# Designing a minibinder for a UspA-family universal stress protein

This site poses a mixed chemical problem: an exposed strand offers backbone hydrogen bonds, while nonpolar side chains and polar loops lie close by. A binder must cover the greasy patches without stranding polar groups away from water. The target is a UspA-family universal stress protein from Burkholderiaceae, or possibly one domain of it.

Target sequence: MTAIVLAMDGSTYSRHAATWLASTTCLAQPLIVHVVHVSPILGRTGFSAVDFETENREEARVVFESARGLLEGRVSELHEHWLRGNASEEILRFATENAVDLIIVGAKGIGALRSSIIGSVVSKIAAQSTVPALIVNPNDQEG

Starting binder, 80 residues: SKLSKEEKKKRLRELLAEIRERLKKAGDDEEEYIRIYREAAAKLKEIDPDFSIRGEAANKKQAAKMIKLIISIAKELINQ

The predicted pose of the binder on its target:
Amino acid sequence: MTAIVLAMDGSTYSRHAATWLASTTCLAQPLIVHVVHVSPILGRTGFSAVDFETENREEARVVFESARGLLEGRVSELHEHWLRGNASEEILRFATENAVDLIIVGAKGIGALRSSIIGSVVSKIAAQSTVPALIVNPNDQEG
Amino acid sequence: SKLSKEEKKKRLRELLAEIRERLKKAGDDEEEYIRIYREAAAKLKEIDPDFSIRGEAANKKQAAKMIKLIISIAKELINQ
Repeated sequence: MTAIVLAMDGSTYSRHAATWLASTTCLAQPLIVHVVHVSPILGRTGFSAVDFETENREEARVVFESARGLLEGRVSELHEHWLRGNASEEILRFATENAVDLIIVGAKGIGALRSSIIGSVVSKIAAQSTVPALIVNPNDQEG
Repeated sequence: SKLSKEEKKKRLRELLAEIRERLKKAGDDEEEYIRIYREAAAKLKEIDPDFSIRGEAANKKQAAKMIKLIISIAKELINQ
């Protein structure tokens, strides 16, 4: 059995990670996959909390729909978790609380400013995780 | 730097051989399993940056799972 957190944000990088997981034979069966998407919390801005939550909910819906399309029927269990907060903090806390064996992330997320820069979320996971993390990086020309 | 496909495969085969030899000698040595994992993960990233495995392993059981994952990834890359 391999229990996995797959962190997804709708980027091509996170979809590549999901695709690898869907087809890999490298992990011990059964595969228990927790797809985790983290939305930011509204700060003290002038935006409506309802509009912010609606946009975040739609983004989460699209991410989970993509995850189901890639993974449903190809893993033993698929669970979806929509969390709010700081992405690296929530992913790490979730992985520890659920005693998972592995965190899988794409190298970059939608918020990446440059194609060659590893995302800050991924950097923090790599630096701080007490659970091994696999970073899938089909970078901007495979090297 | 960029490695040719054949140089990558050569280095991956060397990594696999090193892992096998160290595992034979490790026995029940938890710290050695953790060192094997850490060093193998670093070498895999250096050889093929498309897969990076990071973070600490907490114990022998987790290190062994991650070493198996590294071996499997290396074998896949050799067969490309």

All structures and outcomes here are a model's predictions, plausible but never checked by experiment.

The binder's short strand, residues 51–54, pairs with the target strand around A133–I135, and its third helix lies against target C26, L27, L102 and P132. Each trial makes one substitution in the current lead, the best design so far.

## Trial 1: R54Q

Does R54Q improve predicted binding?

Result: No, it makes it worse. In the binder's strand, both residues rest against target A126 and I135 and share a backbone hydrogen bond with A133. These unchanged contacts do not explain the loss.

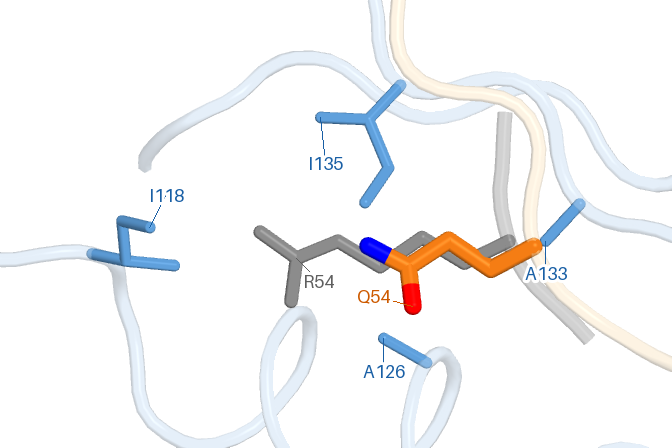
R54Q beside target I118, A126, A133 and I135, with the old side chain gray, the new one orange and target residues blue. Dashes in these pictures mark polar contacts in a single prediction; the discussion ignores those that don't recur across predictions.

## Trial 2: Y37D

Does Y37D outperform the current lead in modelled binding?

Result: No, it falls far short. Y37, in the binder's second helix, has no lasting contact with the target, yet with aspartate the model cannot place the binder reliably. The aromatic ring may support the binder's own fold.

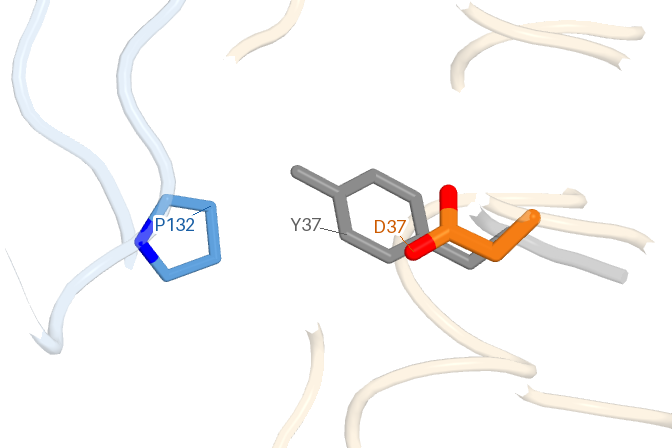
Y37D with target P132.

## Trial 3: I53P

Is I53P worth pursuing for binding?

Result: Not for predicted binding, which is about unchanged. The strand residue I53 leans on target L134, whereas proline only grazes A133 and L134. Binder L69 now reaches L134, perhaps compensating.

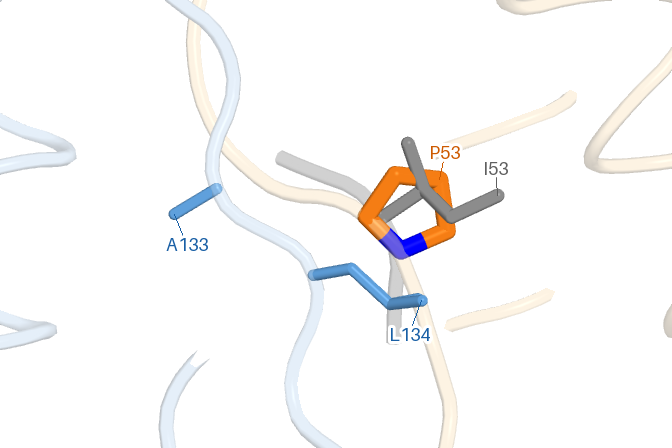
I53P with target A133 and L134.

## Trial 4: E56N

Before ordering E56N, should we expect it to hurt binding?

Result: No, it is predicted to help greatly. In the loop after the binder's strand, E56 only brushes target S129, T130 and P132, while N56 forms a backbone-to-backbone hydrogen bond with S129. Binder Q62 gains contact with target T130 and binder I73 with target L134, although the salt bridge from binder K65 to target D101 goes. A neutral amide may let the loops settle closer together. E56N is carried forward.

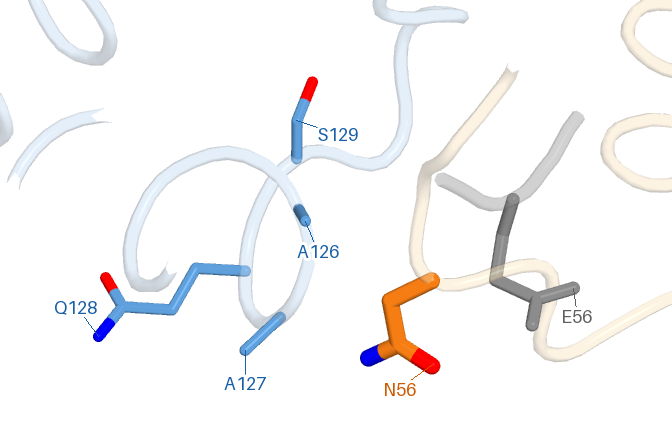
E56N with target A126, A127, Q128 and S129.

## Trial 5: G55Y

Does G55Y retain less predicted affinity than the current lead?

Result: Yes, much less. The loop glycine skims target A126 and S129. Tyrosine lies against target V131 and P132, and binder I73 gains target C26, but N56 loses its bond to target S129 and Q62 leaves target T130. The ring probably displaces the binder's loop.

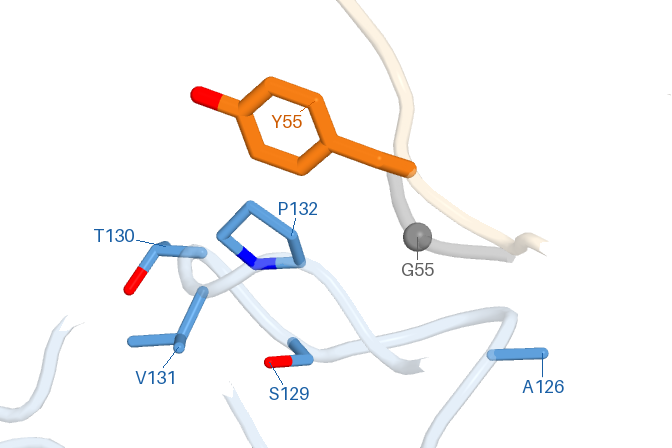
G55Y with target A126 and S129 through P132.

## Trial 6: K45R

Does K45R improve computed binding?

Result: No, it is roughly neutral. Neither side chain engages the target consistently from the binder's second helix, and the positive charge is preserved.

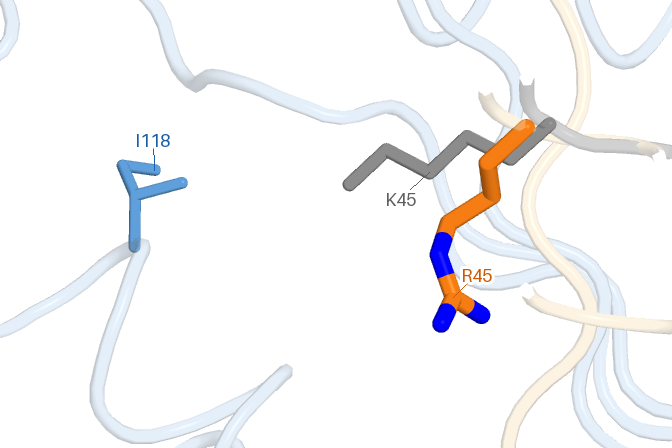
K45R with target I118.

## Trial 7: N56D

Is N56D predicted to outperform the current lead?

Result: No, it does far worse. Aspartate loses the backbone bond to target S129 and only skirts S129 through P132. The binder shifts and regains K65's salt bridge, but R54, Q62 and E76 lose target I135, T130 and T24, respectively. Both acidic residues at position 56 lack the S129 bond, suggesting that negative charge is the obstacle.

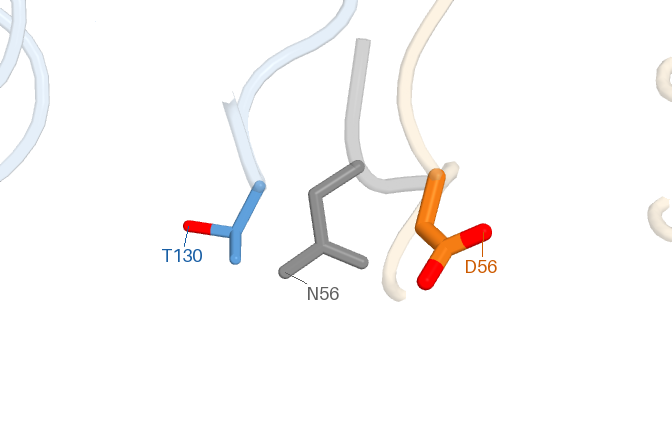
N56D with target T130, the old binder overlaid on the new pose.

## Trial 8: I53L

Is I53L worth pursuing?

Result: No, predicted binding is much weaker. In the current lead, I53 only grazes target A133 and L134. Leucine presses on L134, but the binder moves, and R54, Q62 and E76 again lose target I135, T130 and T24. New contacts from the third helix to target L102 and P132 apparently do not compensate. Shape seems to matter even among nonpolar residues.

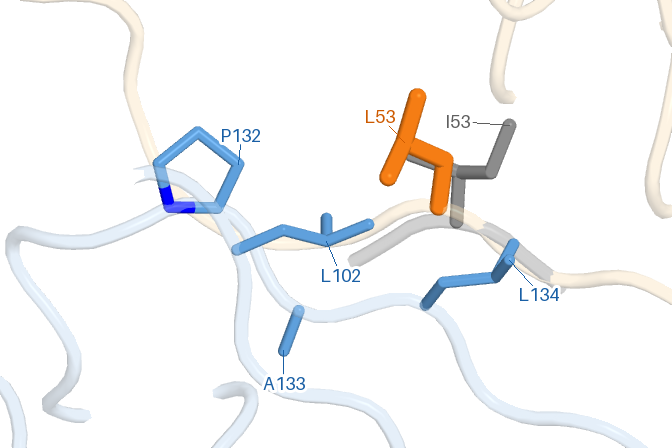
I53L with target L102, P132, A133 and L134.

## Trial 9: R54I

Would ordering R54I mean giving up predicted binding?

Result: Yes, it suffers. Isoleucine keeps the backbone bond to target A133 and the contact with I135, and trades A126 for V122, I125 and A133. However, the binder shifts: F51 and I73 leave target L134, and Q62 leaves target T130. Since glutamine also falls short, arginine's length or charge may matter.

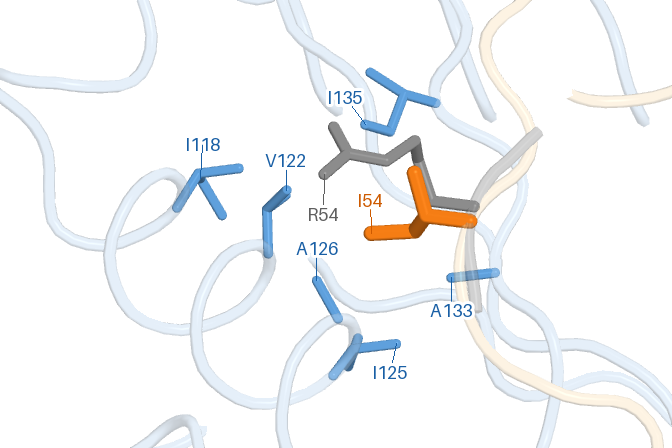
R54I with target I118, V122, I125, A126, A133 and I135.

## Trial 10: G55W

Does G55W retain less modelled affinity than the current lead?

Result: Yes, far less. Tryptophan covers target T130, V131 and P132, which glycine does not. As with tyrosine, N56 loses target S129 and Q62 loses target T130, and here F51 also leaves target L134. This loop seems to lack room for a large ring.

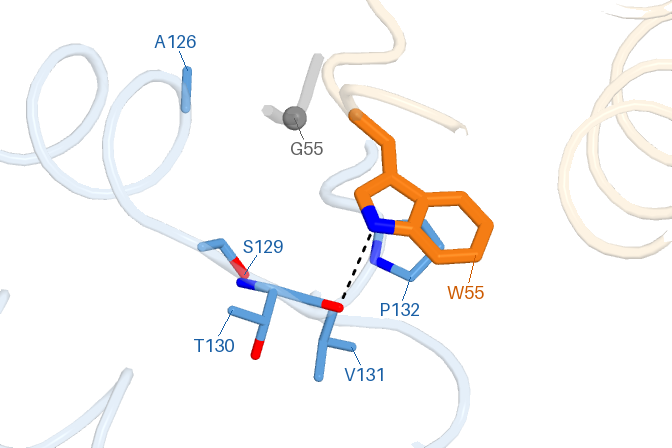
G55W with target A126 and S129 through P132.

## Trial 11: F51E

Does F51E improve predicted binding?

Result: No, it makes it far worse. From the binder's strand, F51 sits against target W20 and L134; with glutamate, no dependable arrangement emerges. Burying a carboxylate against that nonpolar patch is probably too costly.

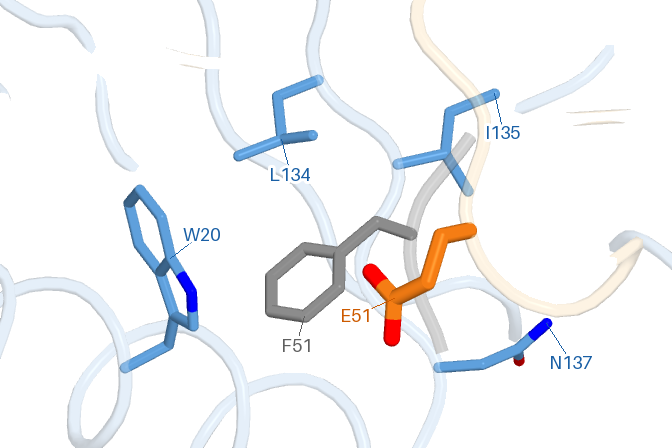
F51E with target W20, L134, I135 and N137.

## Trial 12: Q62N

Does Q62N outperform the current lead in computed binding?

Result: No, they are on par. Q62, in the binder's third helix, rests on target T130, which the shorter asparagine hardly reaches. That contact alone therefore seems to contribute little.

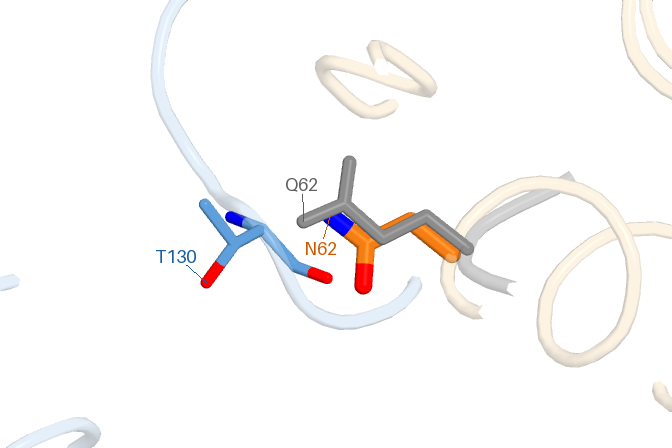
Q62N with target T130.

## Trial 13: D50E

Is D50E worth pursuing?

Result: Yes, it is predicted to bind better. Just before the binder's strand, D50 touches target P138 and shares a backbone hydrogen bond with N137. Glutamate keeps that bond, trades P138 for V136 and hydrogen-bonds to target H16, probably thanks to its extra methylene. Binder P49 also gains a hydrogen bond to target N137, and binder E76 one to the backbone of target C26. D50E is carried forward.

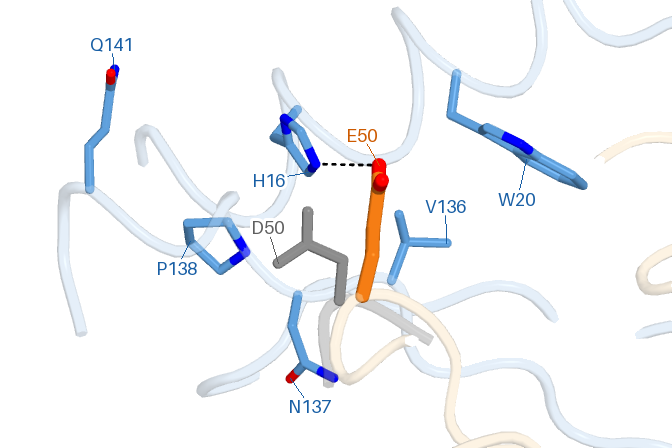
D50E with target H16, W20, V136, N137, P138 and Q141.

## Trial 14: I53E

Before I53E goes on an order sheet, is it expected to hurt binding?

Result: Yes, severely. Isoleucine makes only light contact with target A133 and L134, yet glutamate leaves the binder without a convincing placement. A charge may be unwelcome in this nonpolar setting, or may disturb the binder's fold.

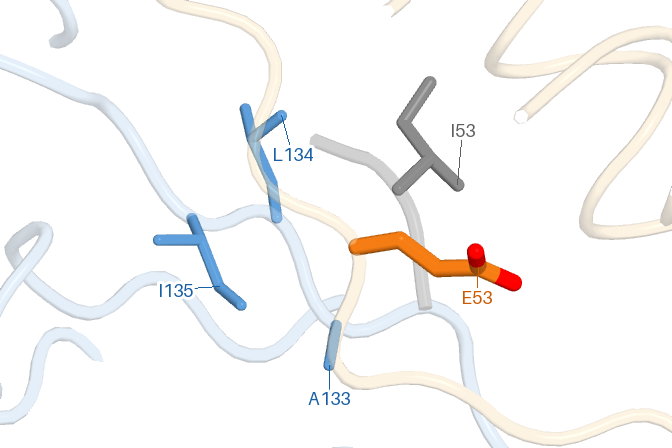
I53E with target A133, L134 and I135, the variant overlaid on the earlier design's pose.

## Trial 15: K68R

Does K68R retain less predicted affinity than the current lead?

Result: No, about the same. Although position 68 lies in the binder's third helix, neither positively charged residue stays in touch with the target.

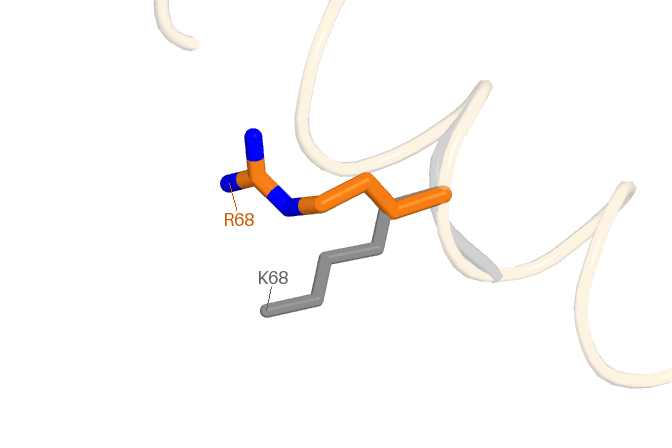
K68R, with no target residue close enough to draw.

## Trial 16: S52V

Does S52V improve modelled binding?

Result: No, it is roughly neutral. Both residues touch target I135 and hydrogen-bond to it backbone to backbone, so this strand position apparently does not need the hydroxyl.

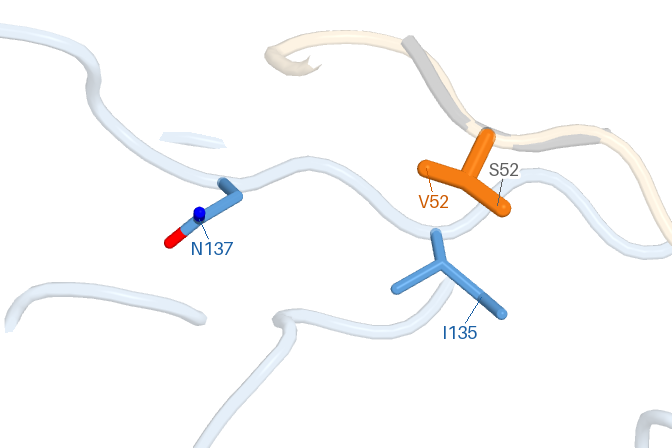
S52V with target I135 and N137.

## The final design

The best design carries E56N and D50E. It is predicted to bind far better than the start, and its interface is modelled with confidence.

Final sequence: SKLSKEEKKKRLRELLAEIRERLKKAGDDEEEYIRIYREAAAKLKEIDPEFSIRGNAANKKQAAKMIKLIISIAKELINQ

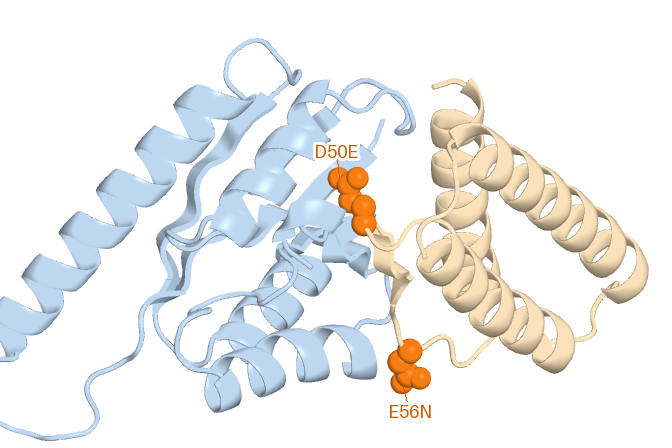
The whole final complex, with the target pale blue, the binder pale orange and the side chains changed from the start as orange spheres.

## What this target wants

The predictions favor backbone pairing extended at both ends: binder E50, S52, R54, G55 and N56 hydrogen-bond to target N137, I135, A133, A126 and S129, respectively. Binder F51 covers target W20 and L134. From the third helix, M66 meets target V131 and P132, I73 meets target L134, and E76 hydrogen-bonds to target T24–C26, though these positions are untested.

Among binder side chains, the model prefers glutamate's reach at 50, a nonpolar ring at 51, isoleucine or proline at 53, arginine at 54, glycine at 55 and a neutral amide at 56. Positions 45, 52, 62 and 68 tolerate the modest changes tried.

The predictions argue against acidic residues at 37, 51, 53 and 56, leucine at 53, and large rings at 55. Extra nonpolar contact is no predicted gain when it unseats the rest of the interface.